# Mutating a nanobody against inosine 5-monophosphate dehydrogenase

The target, inosine 5-monophosphate dehydrogenase from Roseobacteraceae (possibly one domain of it): MTTELRVRKIMTPDFVRLTRDVPIRRAVAQLVDQAASAAPVIDADDTLCGILTQKDCFGPVLEASYYQEWRGVVADFMTEGVVWVEAGQDVVGVAQTMMTSPHREFPVLENGKLVGLLSRAAVLAALSRAG

The starting nanobody, numbered sequentially like the target: QVQLQESGGGLVQAGGSLRLSCAVSGSSVSSYQNGWYRQAPGKQREFVASINVGGNTLYRDSVKGRFTISRDNAKNTVYLQMNSLKPEDTAVYYCNAVNPYAPPKSEDYAYWGQGTQVTVSS

In silico complex, binder last:
Amino acid sequence: MTTELRVRKIMTPDFVRLTRDVPIRRAVAQLVDQAASAAPVIDADDTLCGILTQKDCFGPVLEASYYQEWRGVVADFMTEGVVWVEAGQDVVGVAQTMMTSPHREFPVLENGKLVGLLSRAAVLAALSRAG
Amino acid sequence: QVQLQESGGGLVQAGGSLRLSCAVSGSSVSSYQNGWYRQAPGKQREFVASINVGGNTLYRDSVKGRFTISRDNAKNTVYLQMNSLKPEDTAVYYCNAVNPYAPPKSEDYAYWGQGTQVTVSS
């Protein structure tokens, strides 16, 4: 029964997307306005290249508050080497990864394209209802 | 300590092929998500390809169908087979190893090689 539950069924297809060159001020505003904990970062052809979290944003926010000037772009603060999951992947397997991973959210790919964002909360909720 | 060393770069004519190697020492390559990135002069480093712990692959659209990432656990080496090379593929190519269980941006999260130059002449 749970082996039929796939990431695409519980991922969110509506998420903040950023590109490398977006000014960090604008990226912070987007995360805050959407109440998003993280945003995948893509290049011009939708290729996943990073992830920016609210935690990543505290440095530039504090510097801007102190110096009264925003500096930098998403690429300066994002995490490269993004850990992702496949839309067709089994949710039980992802949950096992989450038991030992510090990541709260994973970009979701399908055929090499960014199609969603999967949260730890969504995985836990889905498995608790199946169970 | 984990170290990565790229090799296999060089000068090649458009339409040609190269195979890059990334020898990993100090840990098993199978424990990591491995990737290839490239940086052309005056540009930011960009993603090329990766292979995760589970063996799923991801490619930049402009190289999909031309480049193939693979991993040989017995040789502790990651490869990038590059076919149908174009002048726009000219760059320094870097490999990396990402520990999916380490906190992002910690010193144990990602290890990078020194890079190998690929030059594609028209």

All structures and binding outcomes here are computed predictions, not measurements.

## CDR2 and the target's W84

Does changing the binder's N to L at position 52 compromise binding? Yes, binding is predicted to weaken, so the starting design remains the current lead. Both side chains in this CDR2 position rest against the target's W84, but the binder's Q33 and S50 lose touch with that ring in the mutant. The branched leucine may crowd its neighbors.

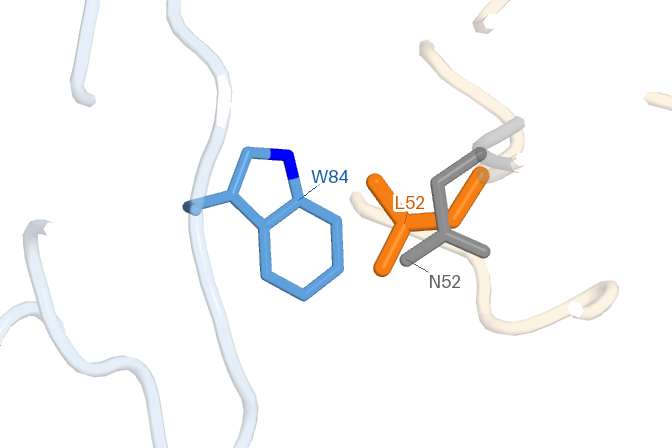
N to L at position 52 beside the target's W84, with the old side chain gray, the new one orange and target residues blue. The close-ups each come from a single predicted structure, whose polar contacts are dashed; some don't hold up in repeat predictions, and the text doesn't count them.

If L to D at position 58 and Y to F at position 101 were made together, would binding suffer? Yes, the model expects it to, and neither is kept. In CDR2, D58 still meets the target's W84 and L109 but loses G112, and it brings a charge to a hydrophobic patch. In CDR3, F101 keeps the target's T100 but loses S101. The patch seems a poor home for aspartate, though either mutation could be responsible.

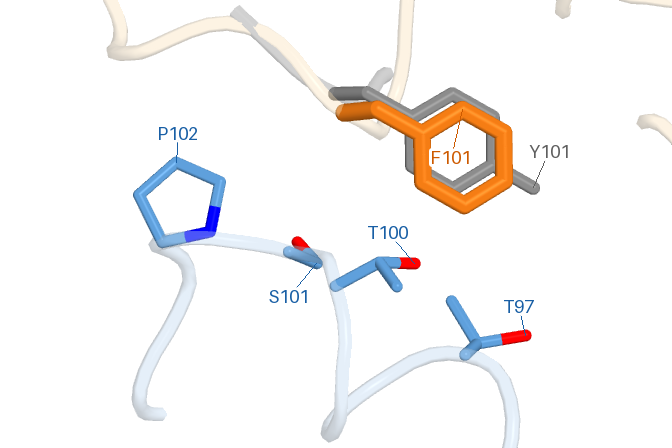
Y to F at position 101, with the target's T97, T100, S101 and P102.

## CDR3 and the neighboring CDR2

Should P to Y at position 104 go into the affinity-maturation round? Yes, it is predicted to boost binding, and this mutant becomes the current lead. The proline in CDR3 touches the target's T79 and H103. Tyrosine keeps those contacts and extends to I51, so the gain probably comes from covering surface that proline cannot reach.

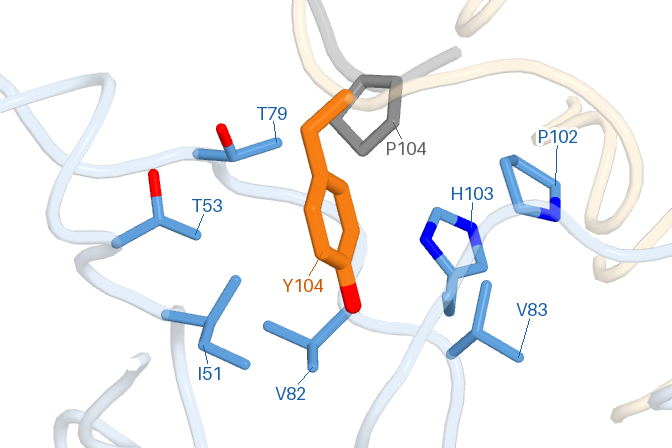
P to Y at position 104, with target residues including I51, T79 and H103.

Does pairing G to A at position 54 with V to I at position 98 improve or spoil binding? In the model it improves it, and both join the current lead. A54 in CDR2 touches the target's Q89, where glycine had no steady contact, while I98 in CDR3 lies against the target's G81 as valine did. The binder's Q33 and N52 also gain hydrogen bonds to the backbone of the target's W84. The slightly larger side chains may seat the loops better, but their contributions cannot be separated.

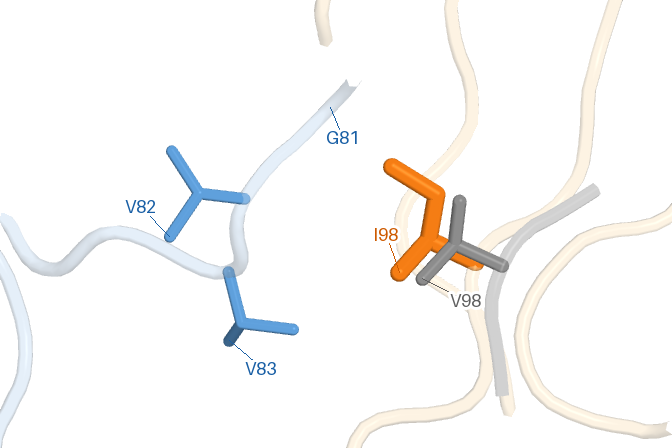
V to I at position 98, with the target's G81, V82 and V83.

Is predicted binding lower or higher after Y to R at position 101? Neither; it is essentially the same, and the current lead stands. Tyrosine lies across the target's T97, T100 and S101, whereas arginine keeps only T100. The ring appears dispensable, although a salt bridge gained between the binder's D61 and the target's K113 may offset some loss.

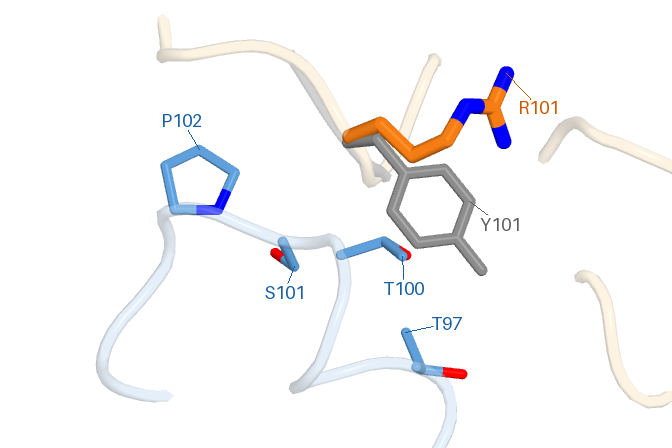
Y to R at position 101, with the target's T97, T100, S101 and P102.

Does the mutant with N to F at position 52 show enhanced affinity over the current lead? No, its predicted affinity is greatly diminished, and it is dropped. Phenylalanine still touches the target's W84 but cannot make asparagine's hydrogen bond to that residue's backbone. The binder's Q33 and S50 lose their hydrogen bonds to W84 too. Together with the leucine result, this suggests a site suited to a compact polar side chain.

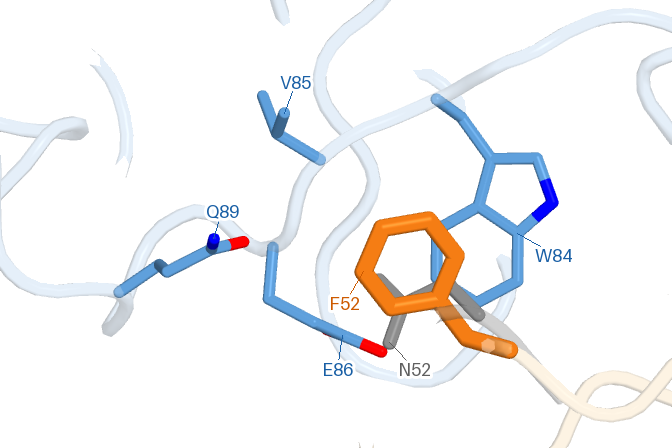
N to F at position 52, with the target's W84, V85, E86 and Q89.

## The target's G81 to W84 stretch

Does I to M at position 98 compromise binding? No, predicted binding is intact, though no better, so isoleucine stays. The flexible methionine keeps the contact with the target's G81 and adds V82, while the framework loses salt bridges to the target's E80 and D43. The position seems to accept more than one aliphatic shape.

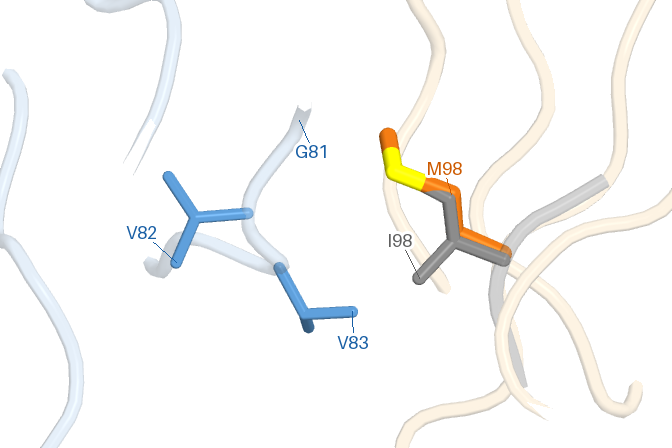
I to M at position 98, with the target's G81, V82 and V83.

If I to P at position 98 were made, would binding suffer? Yes, it is predicted to suffer badly, and the mutant is discarded. Proline leaves the target's G81 and only grazes V83, and the binder's N52 loses its hydrogen bond to the target's W84 backbone. Unlike valine, isoleucine or methionine, proline restricts the backbone, which may distort the base of CDR3.

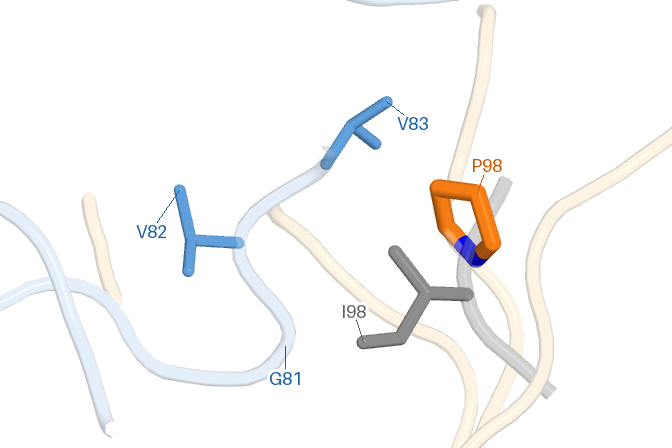
I to P at position 98, with the target's G81, V82 and V83.

Should Q to L at position 33 and P to K at position 100 go forward together? No, they severely undermine predicted binding. Q33 in CDR1 hydrogen-bonds to the backbone of the target's V82 and W84, while P100 in CDR3 rests against V83 and bonds through its backbone to the target's S101. Neither replacement makes a steady contact, and the binder shifts on the target. Leucine lacks glutamine's amide and lysine lacks proline's rigidity, so either could unseat it.

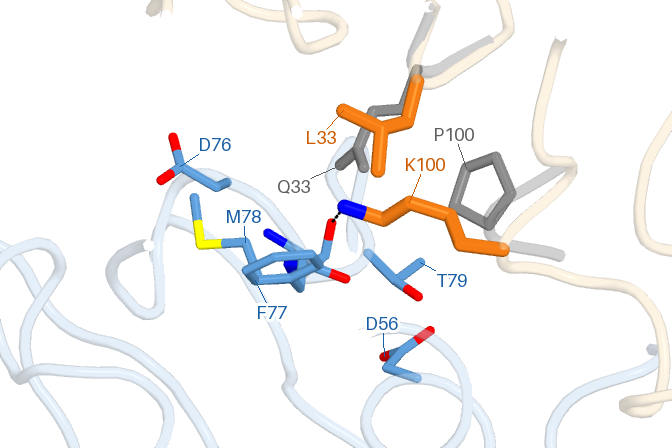
P to K at position 100 and Q to L at position 33, with the old binder laid onto the new pose and the target's D56 and D76 to T79.

## CDR3 near the target's T100 and H103

Does Y to R at position 104 tend to improve or spoil binding? The prediction is that it does neither, so tyrosine stays. Arginine keeps the target's I51, T79 and H103, gives up T53 and V82, and adds a hydrogen bond to the E105 backbone. Reach seems to matter more here than aromatic character.

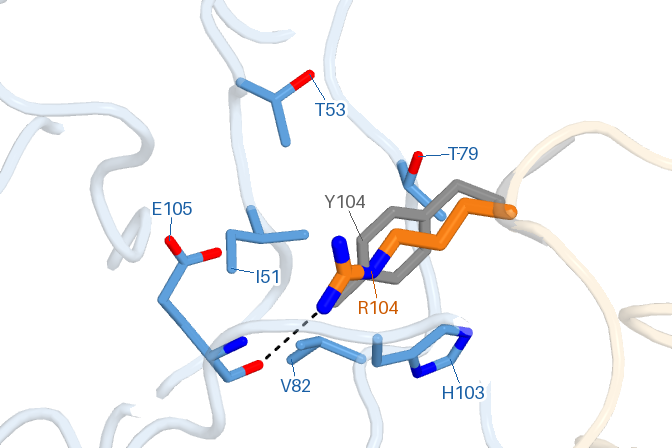
Y to R at position 104, with the target's I51, T53, T79, V82, H103 and E105.

Is binding lower or higher after Y to L at position 101 plus Y to Q at position 104? It is computed to be lower, and both are set aside. L101 keeps the target's T100 and S101 but loses T97. Q104 keeps T79 and H103 but falls short of I51, T53 and V82. Since position 101 has already tolerated losing its ring, the shorter reach at 104 is the likelier cause, though this pair cannot prove it.

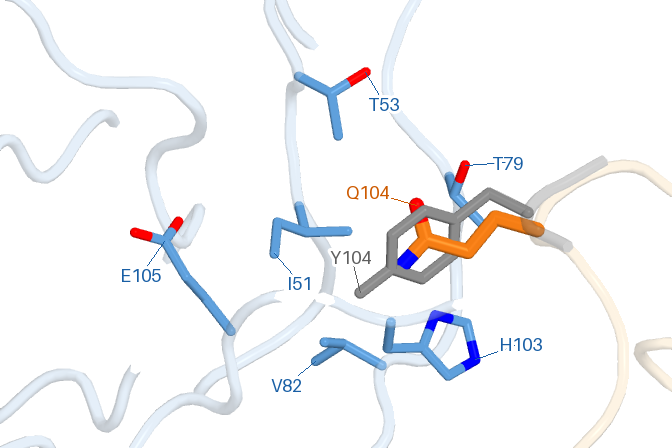
Y to Q at position 104, with target residues including I51, T79 and H103.

Does the mutant with Y to S at position 101 and A to L at position 110 show enhanced affinity? Yes, predicted affinity is enhanced, and it becomes the current lead. Serine trades tyrosine's broad contact for hydrogen bonds to the side chain and backbone of the target's T100. L110, near the end of CDR3, meets the target's E80, where alanine had no steady contact, and the binder's I98 now reaches V82 and V83. Both the polar fit and the added packing could help, and neither is tested alone.

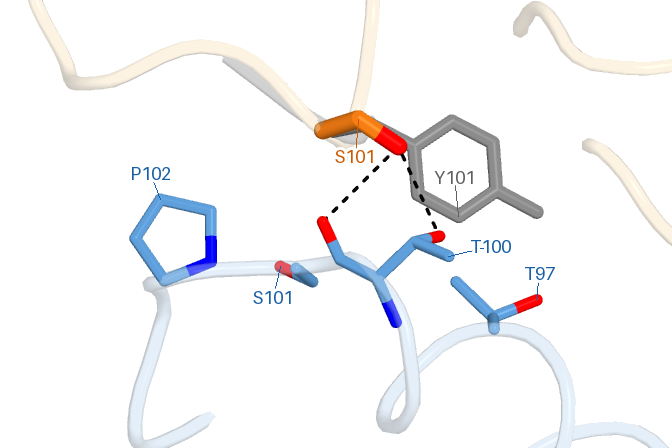
Y to S at position 101, with the target's T97, T100, S101 and P102.

## Around the target's T79 and W84

Do N to Q at position 56 and Y to F at position 109 together compromise binding? Yes, the model has binding compromised, so neither is kept. Q56 in CDR2 retains the target's W84 and E86 and adds Q89, but the binder's N52 loses its hydrogen bonds to W84 and Q89. F109 in CDR3 still lies against the target's T79 and G81 but, lacking a hydroxyl, loses the hydrogen bond to the G81 backbone. Either loss could explain the result.

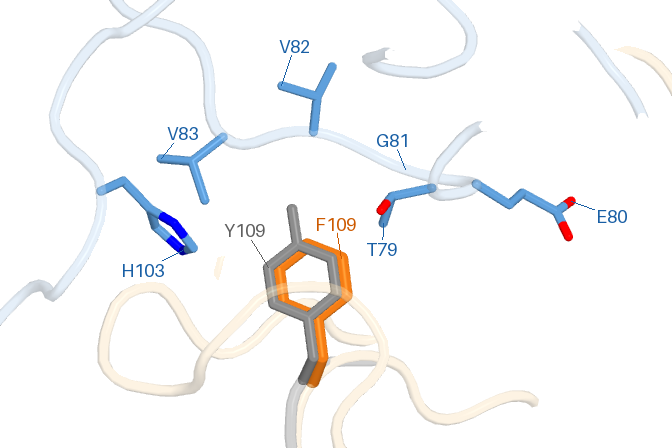
Y to F at position 109, with target residues including T79 and G81.

If Y to K at position 109 were made, would binding suffer? Yes, a large drop is predicted, and tyrosine stays. Lysine hydrogen-bonds to the target's H103 but gives up both the packing against T79 and G81 and the bond to the G81 backbone. A flexible, charged chain apparently cannot replace a flat ring that also carries a hydroxyl.

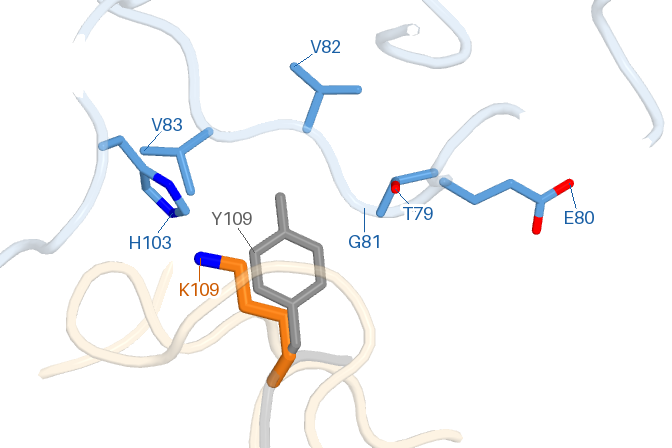
Y to K at position 109, with target residues including T79, G81 and H103.

Should T to P at position 57 go into the affinity-maturation round? It is optional, as predicted binding seems unaffected, and the current lead keeps threonine. Both residues only brush the target's W84, so this CDR2 position probably contributes little.

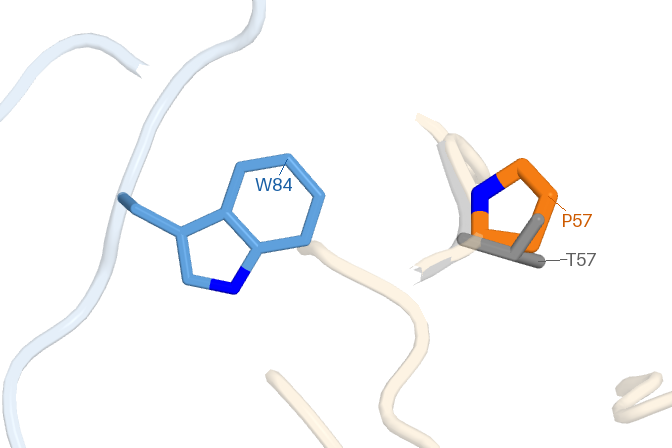
T to P at position 57, beside the target's W84.

Does combining N to I at position 56 with Y to D at position 104 improve or spoil binding? It is expected to spoil it, and neither is carried forward. I56 keeps the target's W84 and E86 and adds Q89. D104 hydrogen-bonds to the target's T79 but loses I51, T53 and H103, and it sits close to the like-charged D56 of the target. Lost coverage and repulsion are plausible causes, though isoleucine may contribute.

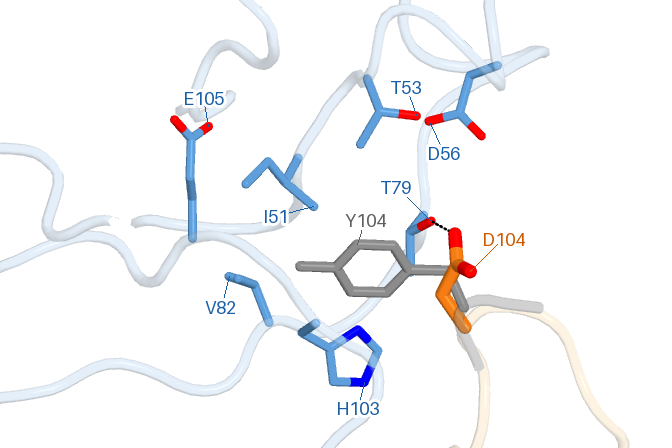
Y to D at position 104, with target residues including I51, D56, T79 and H103.

## What the target asks of a binder

The best design carries A54, I98, S101, Y104 and L110. It is predicted to bind far better than the starting nanobody, with a confidently modelled interface.

Its sequence: QVQLQESGGGLVQAGGSLRLSCAVSGSSVSSYQNGWYRQAPGKQREFVASINVAGNTLYRDSVKGRFTISRDNAKNTVYLQMNSLKPEDTAVYYCNAINPSAPYKSEDYLYWGQGTQVTVSS

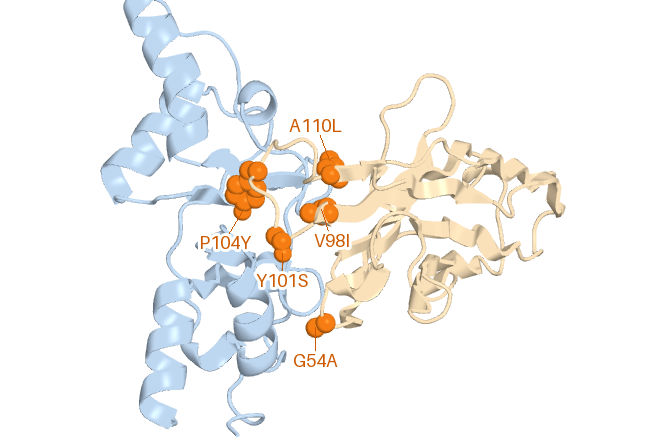
The whole final complex, with the target pale blue, the binder pale orange and side chains that differ from the start as orange spheres.

The predictions favor a binder that follows the target from T79 to W84, combining close packing with hydrogen bonds to its backbone. Around the target's W84, they favor the binder's polar Q33, S50 and N52, with small A54 and hydrophobic L58 nearby. Along the target's G81 to V83, they favor an aliphatic residue at binder position 98, P100 and Y109, with L110 beside the target's E80.

Binder position 104 does best with a long side chain, tyrosine or arginine, that reaches the target's I51, and neighboring K105 pairs with the target's D56. Position 101 needs no ring, and serine there bonds to the target's T100.

The predictions argue against large hydrophobic residues at binder position 52, proline at 98 and lysine at 109. With less certainty, because these come from paired mutations, they also discourage aspartate at 58, shorter polar residues at 104, and replacing Q33, N56, P100 or the hydroxyl of Y109.